Mutating a nanobody against a DUF4145 domain-containing protein

The target is a DUF4145 domain-containing protein from Mycobacteriaceae.

Target sequence: MTGGGKLLDYADRLLDGEFGLGARGPRTAALLARTALEDWLDEQSAPWLSSTVGHPTTRSKIVVLGAVRDGYVGERTRRVWHGLSRAVHHHAYELQPSIHEIRSLVGAVRELQQQ

Starting nanobody, numbered sequentially along the chain: ELQLVESGGGLVQAGGSLTVSCAASGDTDNIIDMGWSRQAPGKERELVAEIRLYWGITYADTVKGRFTISRDNAKNTLYLQMNSLKPEDTAMYYCAATLEDDNGNLSDHWGQGTQVTVSG

Folding the sequences together gives this model.
């Protein structure tokens, strides 16, 4: 199990309520899942980063991933990343995403990591 | 810089209809969500309707079937058509937009609001 896999395991345990965080559990799980996705994306980006004058943005890594691997992987990564970003964002005017929505996003990160 | 300007508010009789508009200008290319919230005197601001990238349209239960949100991307304008208005719909109506930067950091932006008053 990779380091990203451990984060996703903790995310699932948070969604199961194991740490007693109440309403903060799902947001914390989303944060762990987004971290796992971003770590995976850094690993995928390493072969085509020969030097870094600046640090590439997450959006740029996803765009290049789609071009290097295929458009389906790029688009799926982008959709999952947006969903996790919304789940961690504190919207004054939005309801929190459901446990089901966040668990689906965690599962999508696991699927991407197997590619 | 993103600017949001609401218009179209006013006084309307119960059972009537009204459309409010929100014109977005400036830094509009990174908008991922737009929506309407409202605040009645002495109450907290509440979501009314929202259009989200990839996830579609959401309405508060209290307005479903009566309100319709829409967006004209060519004009960068968000609309809220309000039908079958009730005195309970009286509030300041605010346009909101969420921008996403290149690293997934989200920021919320608000207009100044437009007053809707529904008299019985």
């Amino acid at each position: 199990m990779t380091g990203g896999g451990k984060l996703l395991d903790y995310a699932d345990r948070l969604l199961d309520g194991e740490f007693g965080l109440g309403a903060r559990g799902p947001r914390t799980a989303a944060l762990l899942a987004r971290t796992a996705l971003e770590d995976w994306l850094d690993e995928q980006s390493a072969p085509w980063l020969s030097s870094t004058v600046g640090h590439p943005t997450t959006r740029s890594k996803i765009v290049v991933l789609g071009a290097v691997r295929d458009g389906y992987v790029g688009e799926r990564t982008r959709r999952v990343w947006h969903g996790l970003s919304r789940a961690v964002h504190h919207h004054a005017y939005e309801l929190q995403p459901s446990i089901h929505e966040i668990r689906s996003l965690v599962g999508a990160v696991r699927e991407l990591q197997q590619q | 810089e993103l600017q949001l300007v609401e218009s179209g508010g006013g006084l309307v009789q119960a059972g009537g209809s009204l459309t409010v508009s929100c014109a977005a200008s400036g830094d509009t290319d990174n908008i991922i969500d737009m929506g309407w919230s409202r605040q009645a005197p002495g109450k907290e601001r509440e979501l009314v309707a929202e259009i989200r990238l990839y996830w579609g349209i959401t309405y508060a239960d209290t307005v479903k079937g009566r309100f319709t949100i829409s967006r004209d991307n060519a004009k960068n304008t968000l609309y809220l058509q309000m039908n079958s208005l009730k005195p309970e719909d009286t509030a300041m109506y605010y346009c909101a937009a969420t921008l996403e930067d290149d690293n997934g950091n989200l920021s919320d932006h608000w207009g100044q609001g437009t007053q809707v008053t529904v008299s019985g």

All structures and effects on binding described here are computed, not measured, and may be mistaken.

Round 1. D102→Y, in the nanobody's CDR3, is predicted to be damaging. The aspartate rests against target T57 and R59, pairs its backbone with those of T58 and R59, and forms a salt bridge with R59. Tyrosine removes the charge and adds bulk, either of which could upset this fit. The variant cannot be placed reliably on the target, and the starting design remains the baseline.

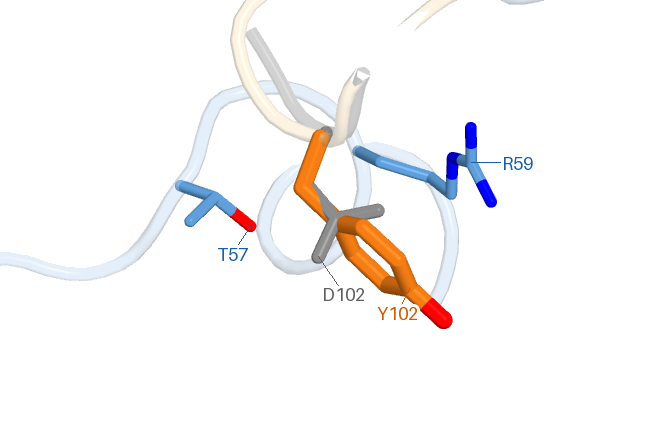
D102→Y beside target T57 and R59, with the old side chain gray, the new one orange and target residues blue. The close-ups each come from a single predicted structure, whose polar contacts are dashed; the description keeps to bonds found in a majority of the models.

Round 2. With D108→S in CDR3, predicted affinity decreases sharply. D108 lies against target H89 and hydrogen-bonds to it, whereas the serine variant has no dependable bound structure. Serine can also form hydrogen bonds, but it may lack the reach or charge needed here.

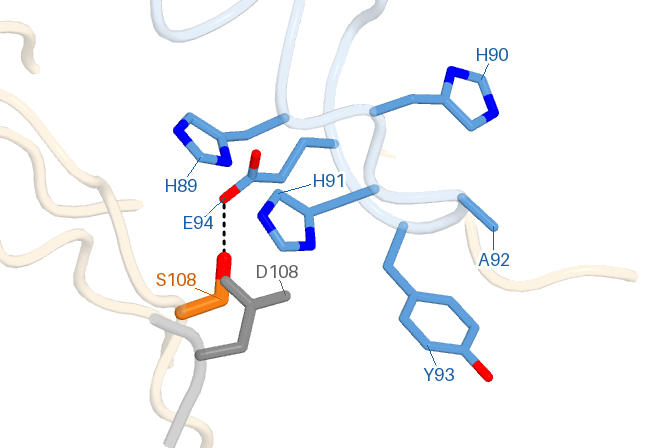
D108→S and the target loop from H89 to E94.

Round 3. D33→E, in CDR1, is predicted to be harmful. D33 forms a salt bridge with target R86. Glutamate keeps the charge but carries it one carbon farther out, and the variant's position on the target becomes uncertain. This suggests that the placement of the charge matters.

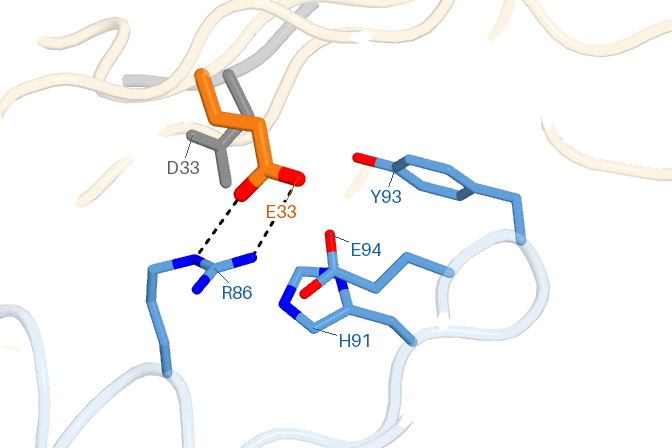
D33→E with target R86, H91, Y93 and E94.

Round 4. With E100→T in CDR3, predicted affinity increases. Glutamate makes a salt bridge and a backbone hydrogen bond with target R59, leans on W81 and H82, and hydrogen-bonds to H82. Threonine only grazes R59 and H82. Binder D101 also loses its backbone hydrogen bond to R59, while binder N30 gains a hydrogen bond to that arginine. The contacts do not readily explain the improvement, although holding a charge against aromatic rings may cost more than its bonds repay. E100→T enters the baseline.

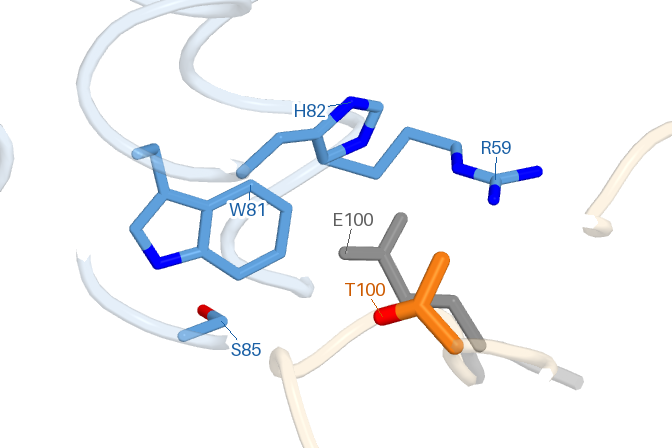
E100→T with target R59, W81, H82 and S85.

Round 5. W55→F, in CDR2, is predicted to be damaging. Both rings lie against target G83 and L105, so the contacts offer no clear cause. The smaller, equally rigid ring may simply fit that surface less well, and tryptophan stays.

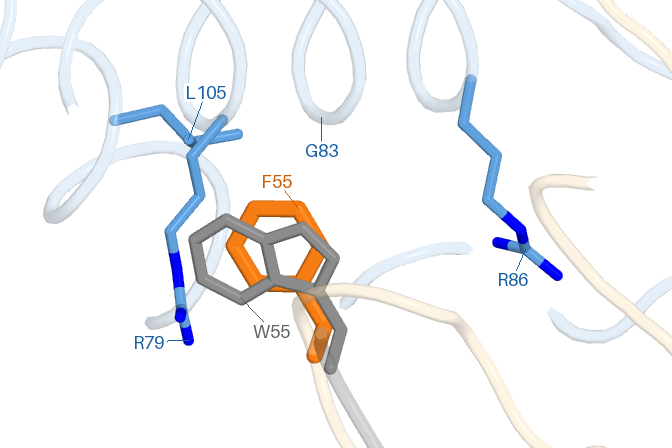
W55→F near target R79, G83, R86 and L105.

Round 6. For L53→K in CDR2, predicted affinity decreases. Leucine's backbone hydrogen-bonds to target R86, while lysine keeps no consistent contact. Binder Y54 gains a backbone hydrogen bond to target R79 and binder W55 meets target H82, but binder N30 loses its bond to target R59. A positive charge may be unwelcome so near R86.

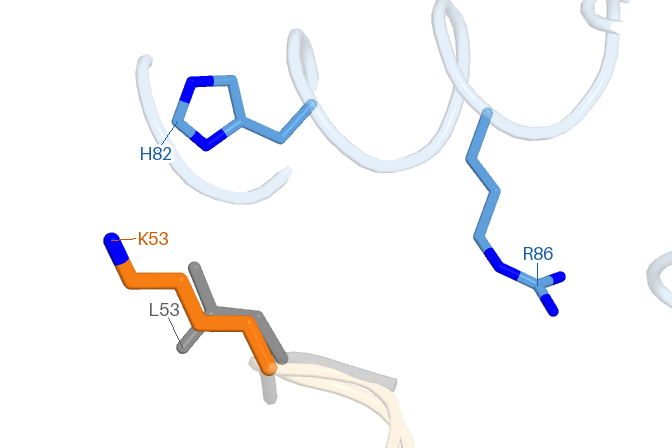
L53→K beside target H82 and R86.

Round 7. Y54→Q, in CDR2, is predicted to be very harmful. In the baseline, the tyrosine rests on target R79, and with glutamine no convincing complex emerges. An aromatic ring offers arginine a broad, flat surface, which a flexible amide probably cannot replace.

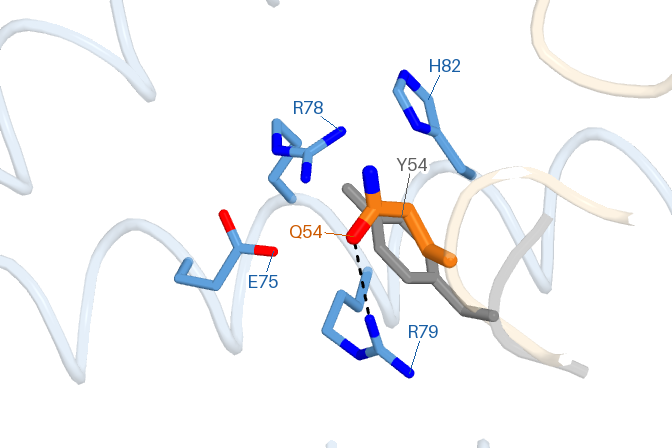
Y54→Q with target E75, R78, R79 and H82.

Round 8. N30→G, in CDR1, is predicted to be tolerated, with essentially no change. The asparagine's hydrogen bond to target R59 disappears, and glycine makes no lasting contact in its place. That bond therefore seems to contribute little, as is common when water can substitute for a polar partner. The baseline keeps N30.

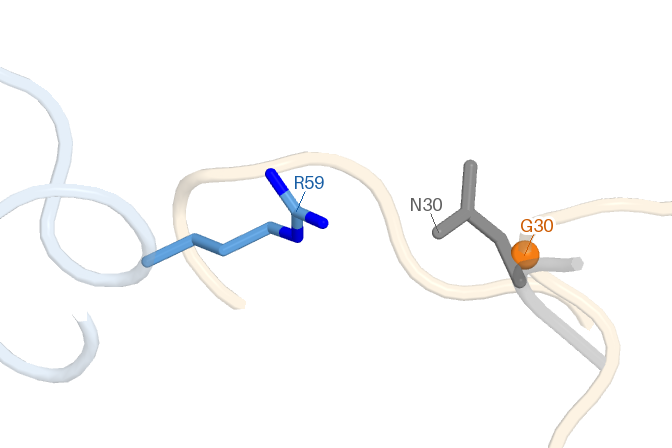
N30→G and target R59.

Round 9. With Y54→F in CDR2, predicted affinity decreases. Phenylalanine still lies against target R79, and binder I32 gains contact with target R86, so no lost contact accounts for the result. Given the larger penalty for glutamine, a reasonable reading is that both the ring and its hydroxyl contribute.

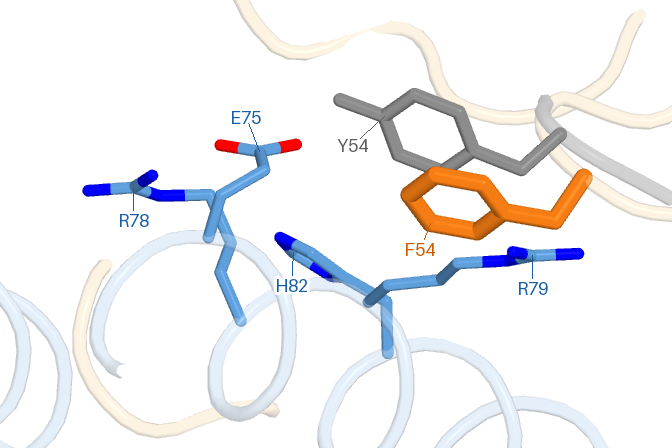
Y54→F with target E75, R78, R79 and H82.

Round 10. W55→M, in CDR2, is predicted to be advantageous. Tryptophan sits against target G83 and L105, whereas methionine only brushes target R86 and E101. The gains appear in CDR1, where I32 settles against target R86, and D33 adds a backbone hydrogen bond to target Y93 and contact with E94. A flexible chain may let the nanobody seat itself in a way that neither aromatic ring allows. The baseline becomes W55→M/E100→T.

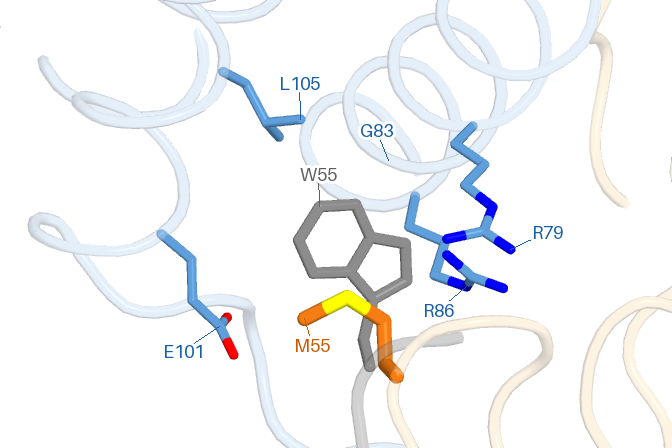
W55→M near target R79, G83, R86, E101 and L105.

Round 11. L53→K, now beside M55 in CDR2, is predicted to be damaging. This time lysine preserves the backbone hydrogen bond to target R86. Binder E50 gains contact with target Y93, but binder D33 and T98 lose their backbone hydrogen bonds to it, and D33 no longer presses on target E94. A penalty in both backgrounds is consistent with repulsion between lysine and R86.

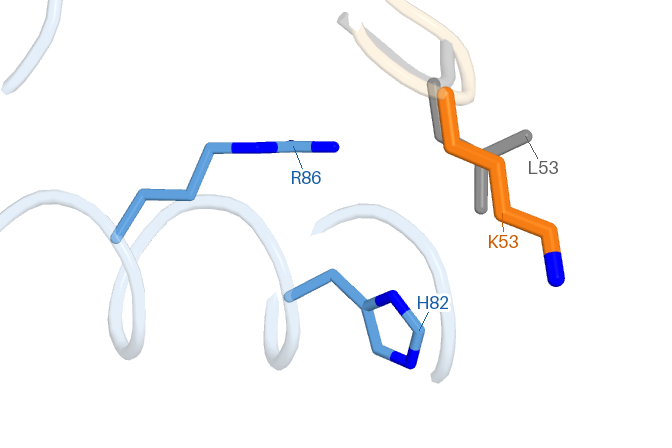
L53→K with target H82 and R86.

Round 12. With L106→N in CDR3, predicted affinity decreases greatly. Leucine nestles against target S85, R86 and H89, where a helix gives way to a loop. Asparagine is similar in size but polar, and the variant finds no well-defined placement. Nonpolar surface appears to matter here, even though the target residues involved are polar.

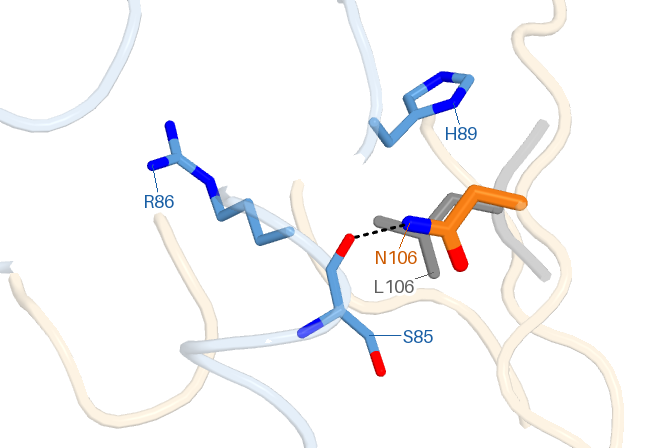
L106→N among target S85, R86 and H89.

Round 13. T100→M, in CDR3, is predicted to be helpful. Threonine hardly reaches target H82, while methionine lies against W81, H82 and S85. Elsewhere, binder Y54 gains contact with target R78, and binder T98 loses a hydrogen bond to target E94. Methionine plausibly recovers the reach of the original glutamate without bringing a charge to the aromatic patch. M100 joins M55 in the baseline.

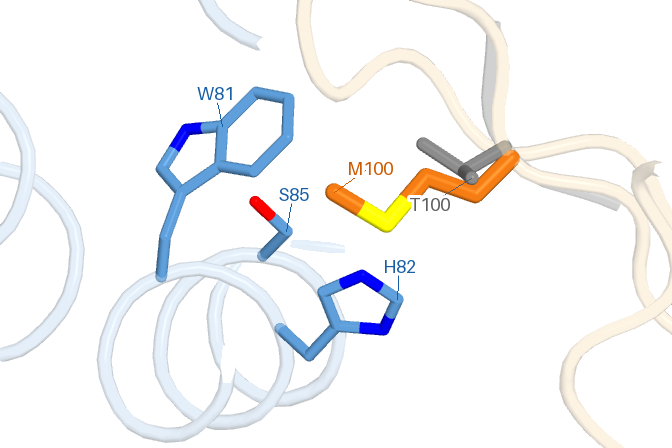
T100→M with target W81, H82 and S85.

Round 14. D108→I, in CDR3, is predicted to be severely damaging. In this baseline, aspartate touches target H89, A92 and Y93, hydrogen-bonding to H89 and the backbone of A92. Isoleucine's side chain can make neither bond and meets target H91 and E94 instead, while binder D33 and E50 lose packing against E94. Together with the serine result, this points to a specific need for the carboxylate.

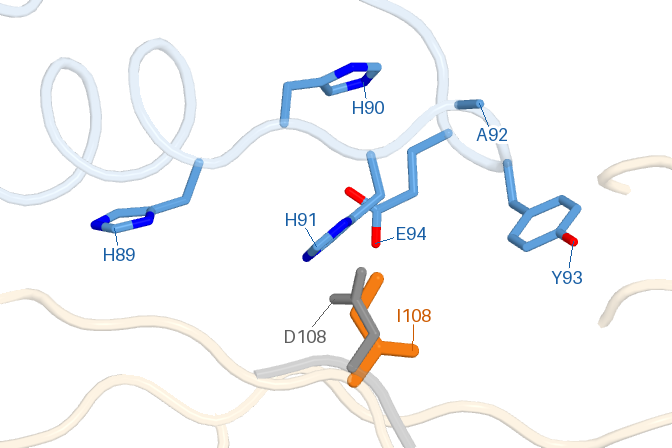
D108→I and the target loop from H89 to E94.

Round 15. For G35→I in CDR1, predicted affinity decreases. Glycine has only glancing contact with target Y93, and isoleucine presses directly on it. Binder D33 and E50 draw away from target E94, which should ease repulsion between like charges, yet there is no net benefit. The added bulk may push the target loop out of its preferred seat.

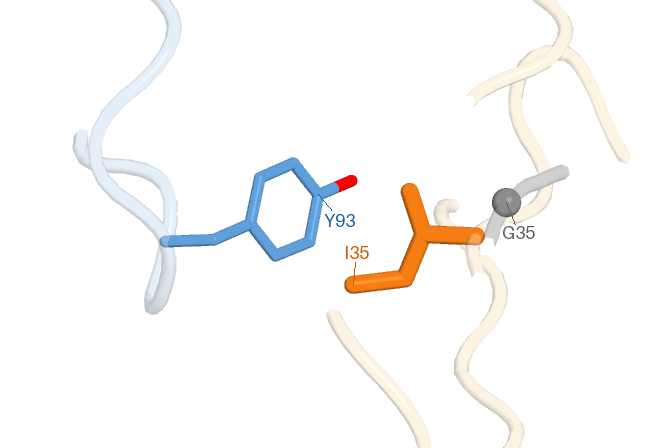
G35→I beside target Y93.

Round 16. G104→L, in CDR3, is predicted to be highly harmful. The glycine backbone hydrogen-bonds to target R34, and the leucine variant yields no trustworthy bound arrangement. There may be no room for a side chain, or the loop may need backbone angles that only glycine adopts easily.

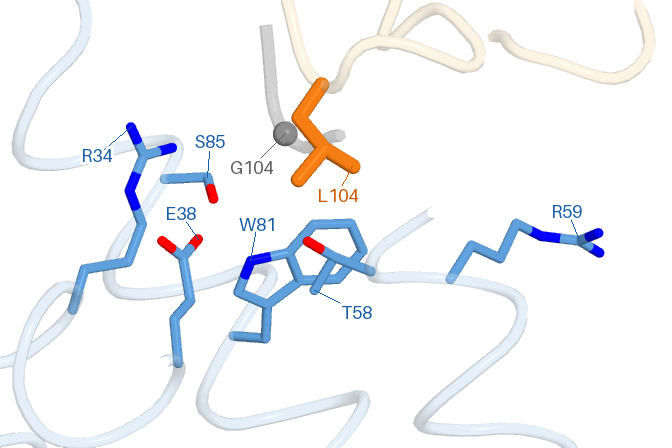
G104→L laid onto the earlier design's pose, with target R34, E38, T58, R59, W81 and S85.

Round 17. With G35→V in CDR1, predicted affinity decreases. Like isoleucine, valine turns a faint contact with target Y93 into a firm one, while binder D33 and E50 move away from target E94. Even this smaller branched side chain seems to occupy space better left to the target.

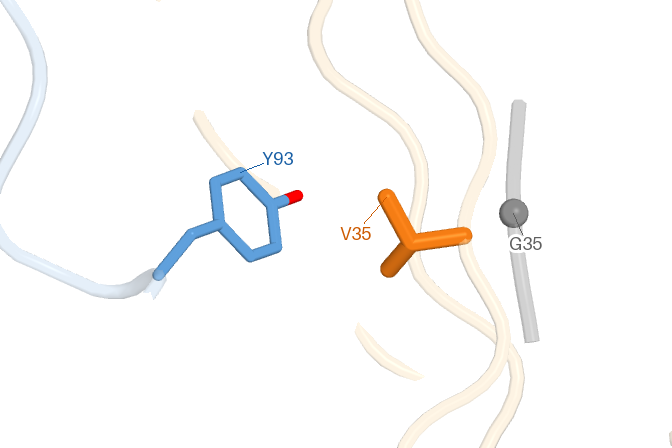
G35→V beside target Y93.

Round 18. A96→S, at the base of CDR3, is predicted to be harmful. Alanine supports target Y93, which serine scarcely touches. Binder T98 loses its backbone hydrogen bond to Y93, and binder D33 and E50 lose packing against target E94. A hydroxyl probably suits this small nonpolar contact poorly, loosening the neighboring ones too.

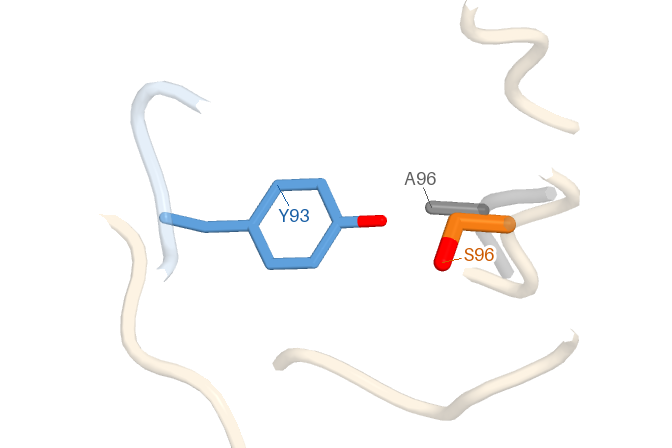
A96→S and target Y93.

Round 19. For A96→P in CDR3, predicted affinity decreases. Proline rests against target Y93 just as alanine does, so the contacts leave the result unexplained. Its constrained backbone and missing amide hydrogen could disturb the strand leading into CDR3. Alanine stays.

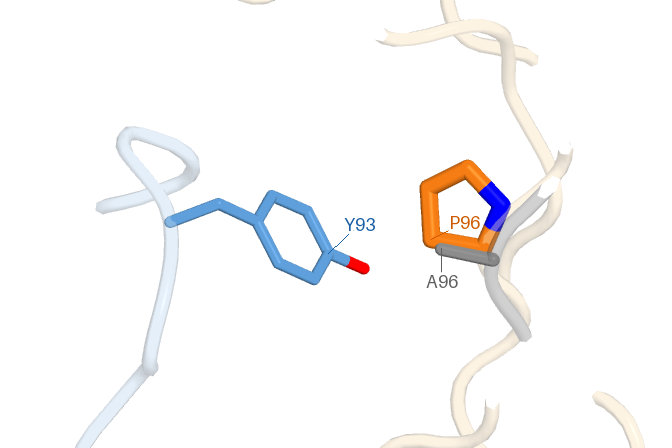
A96→P and target Y93.

The best design is the baseline from round 13, which carries W55→M/E100→M relative to the start. Its predicted affinity is much higher than that of the starting nanobody, and its interface is modelled with moderate confidence.

Final sequence: ELQLVESGGGLVQAGGSLTVSCAASGDTDNIIDMGWSRQAPGKERELVAEIRLYMGITYADTVKGRFTISRDNAKNTLYLQMNSLKPEDTAMYYCAATLMDDNGNLSDHWGQGTQVTVSG

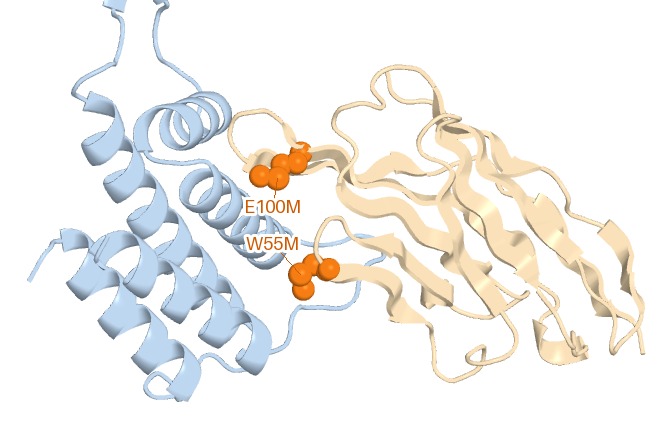
The whole final complex, with the target pale blue, the binder pale orange and the side chains of W55→M/E100→M as orange spheres.

Along the target's helical surface from R78 to R86, the predictions favor mostly uncharged binder side chains. Methionine at 100 reaches target W81, H82 and S85, leucine at 106 covers S85, R86 and H89, and tyrosine at 54 lies across R78, R79 and H82. At binder position 55, flexible methionine is preferred to either aromatic residue tried, despite making little contact itself. Lysine at 53, near target R86, is disfavored, as are asparagine at 106 and loss of the ring or hydroxyl at 54.

For the polar contacts, the predictions favor keeping the binder's aspartates: D33 for target R86, D102 for the stretch from T57 to R59, and especially D108 for H89 and the A92 backbone. Even lengthening D33 to glutamate carries a predicted cost.

The predictions also favor small binder residues where space appears tight. G104 offers its backbone to target R34, while G35 and A96 accommodate target Y93, which binder D33, T98 and W110 also engage. Added bulk at 35 or 104, and serine or proline at 96, are best avoided, even where the new side chain makes contact with the target.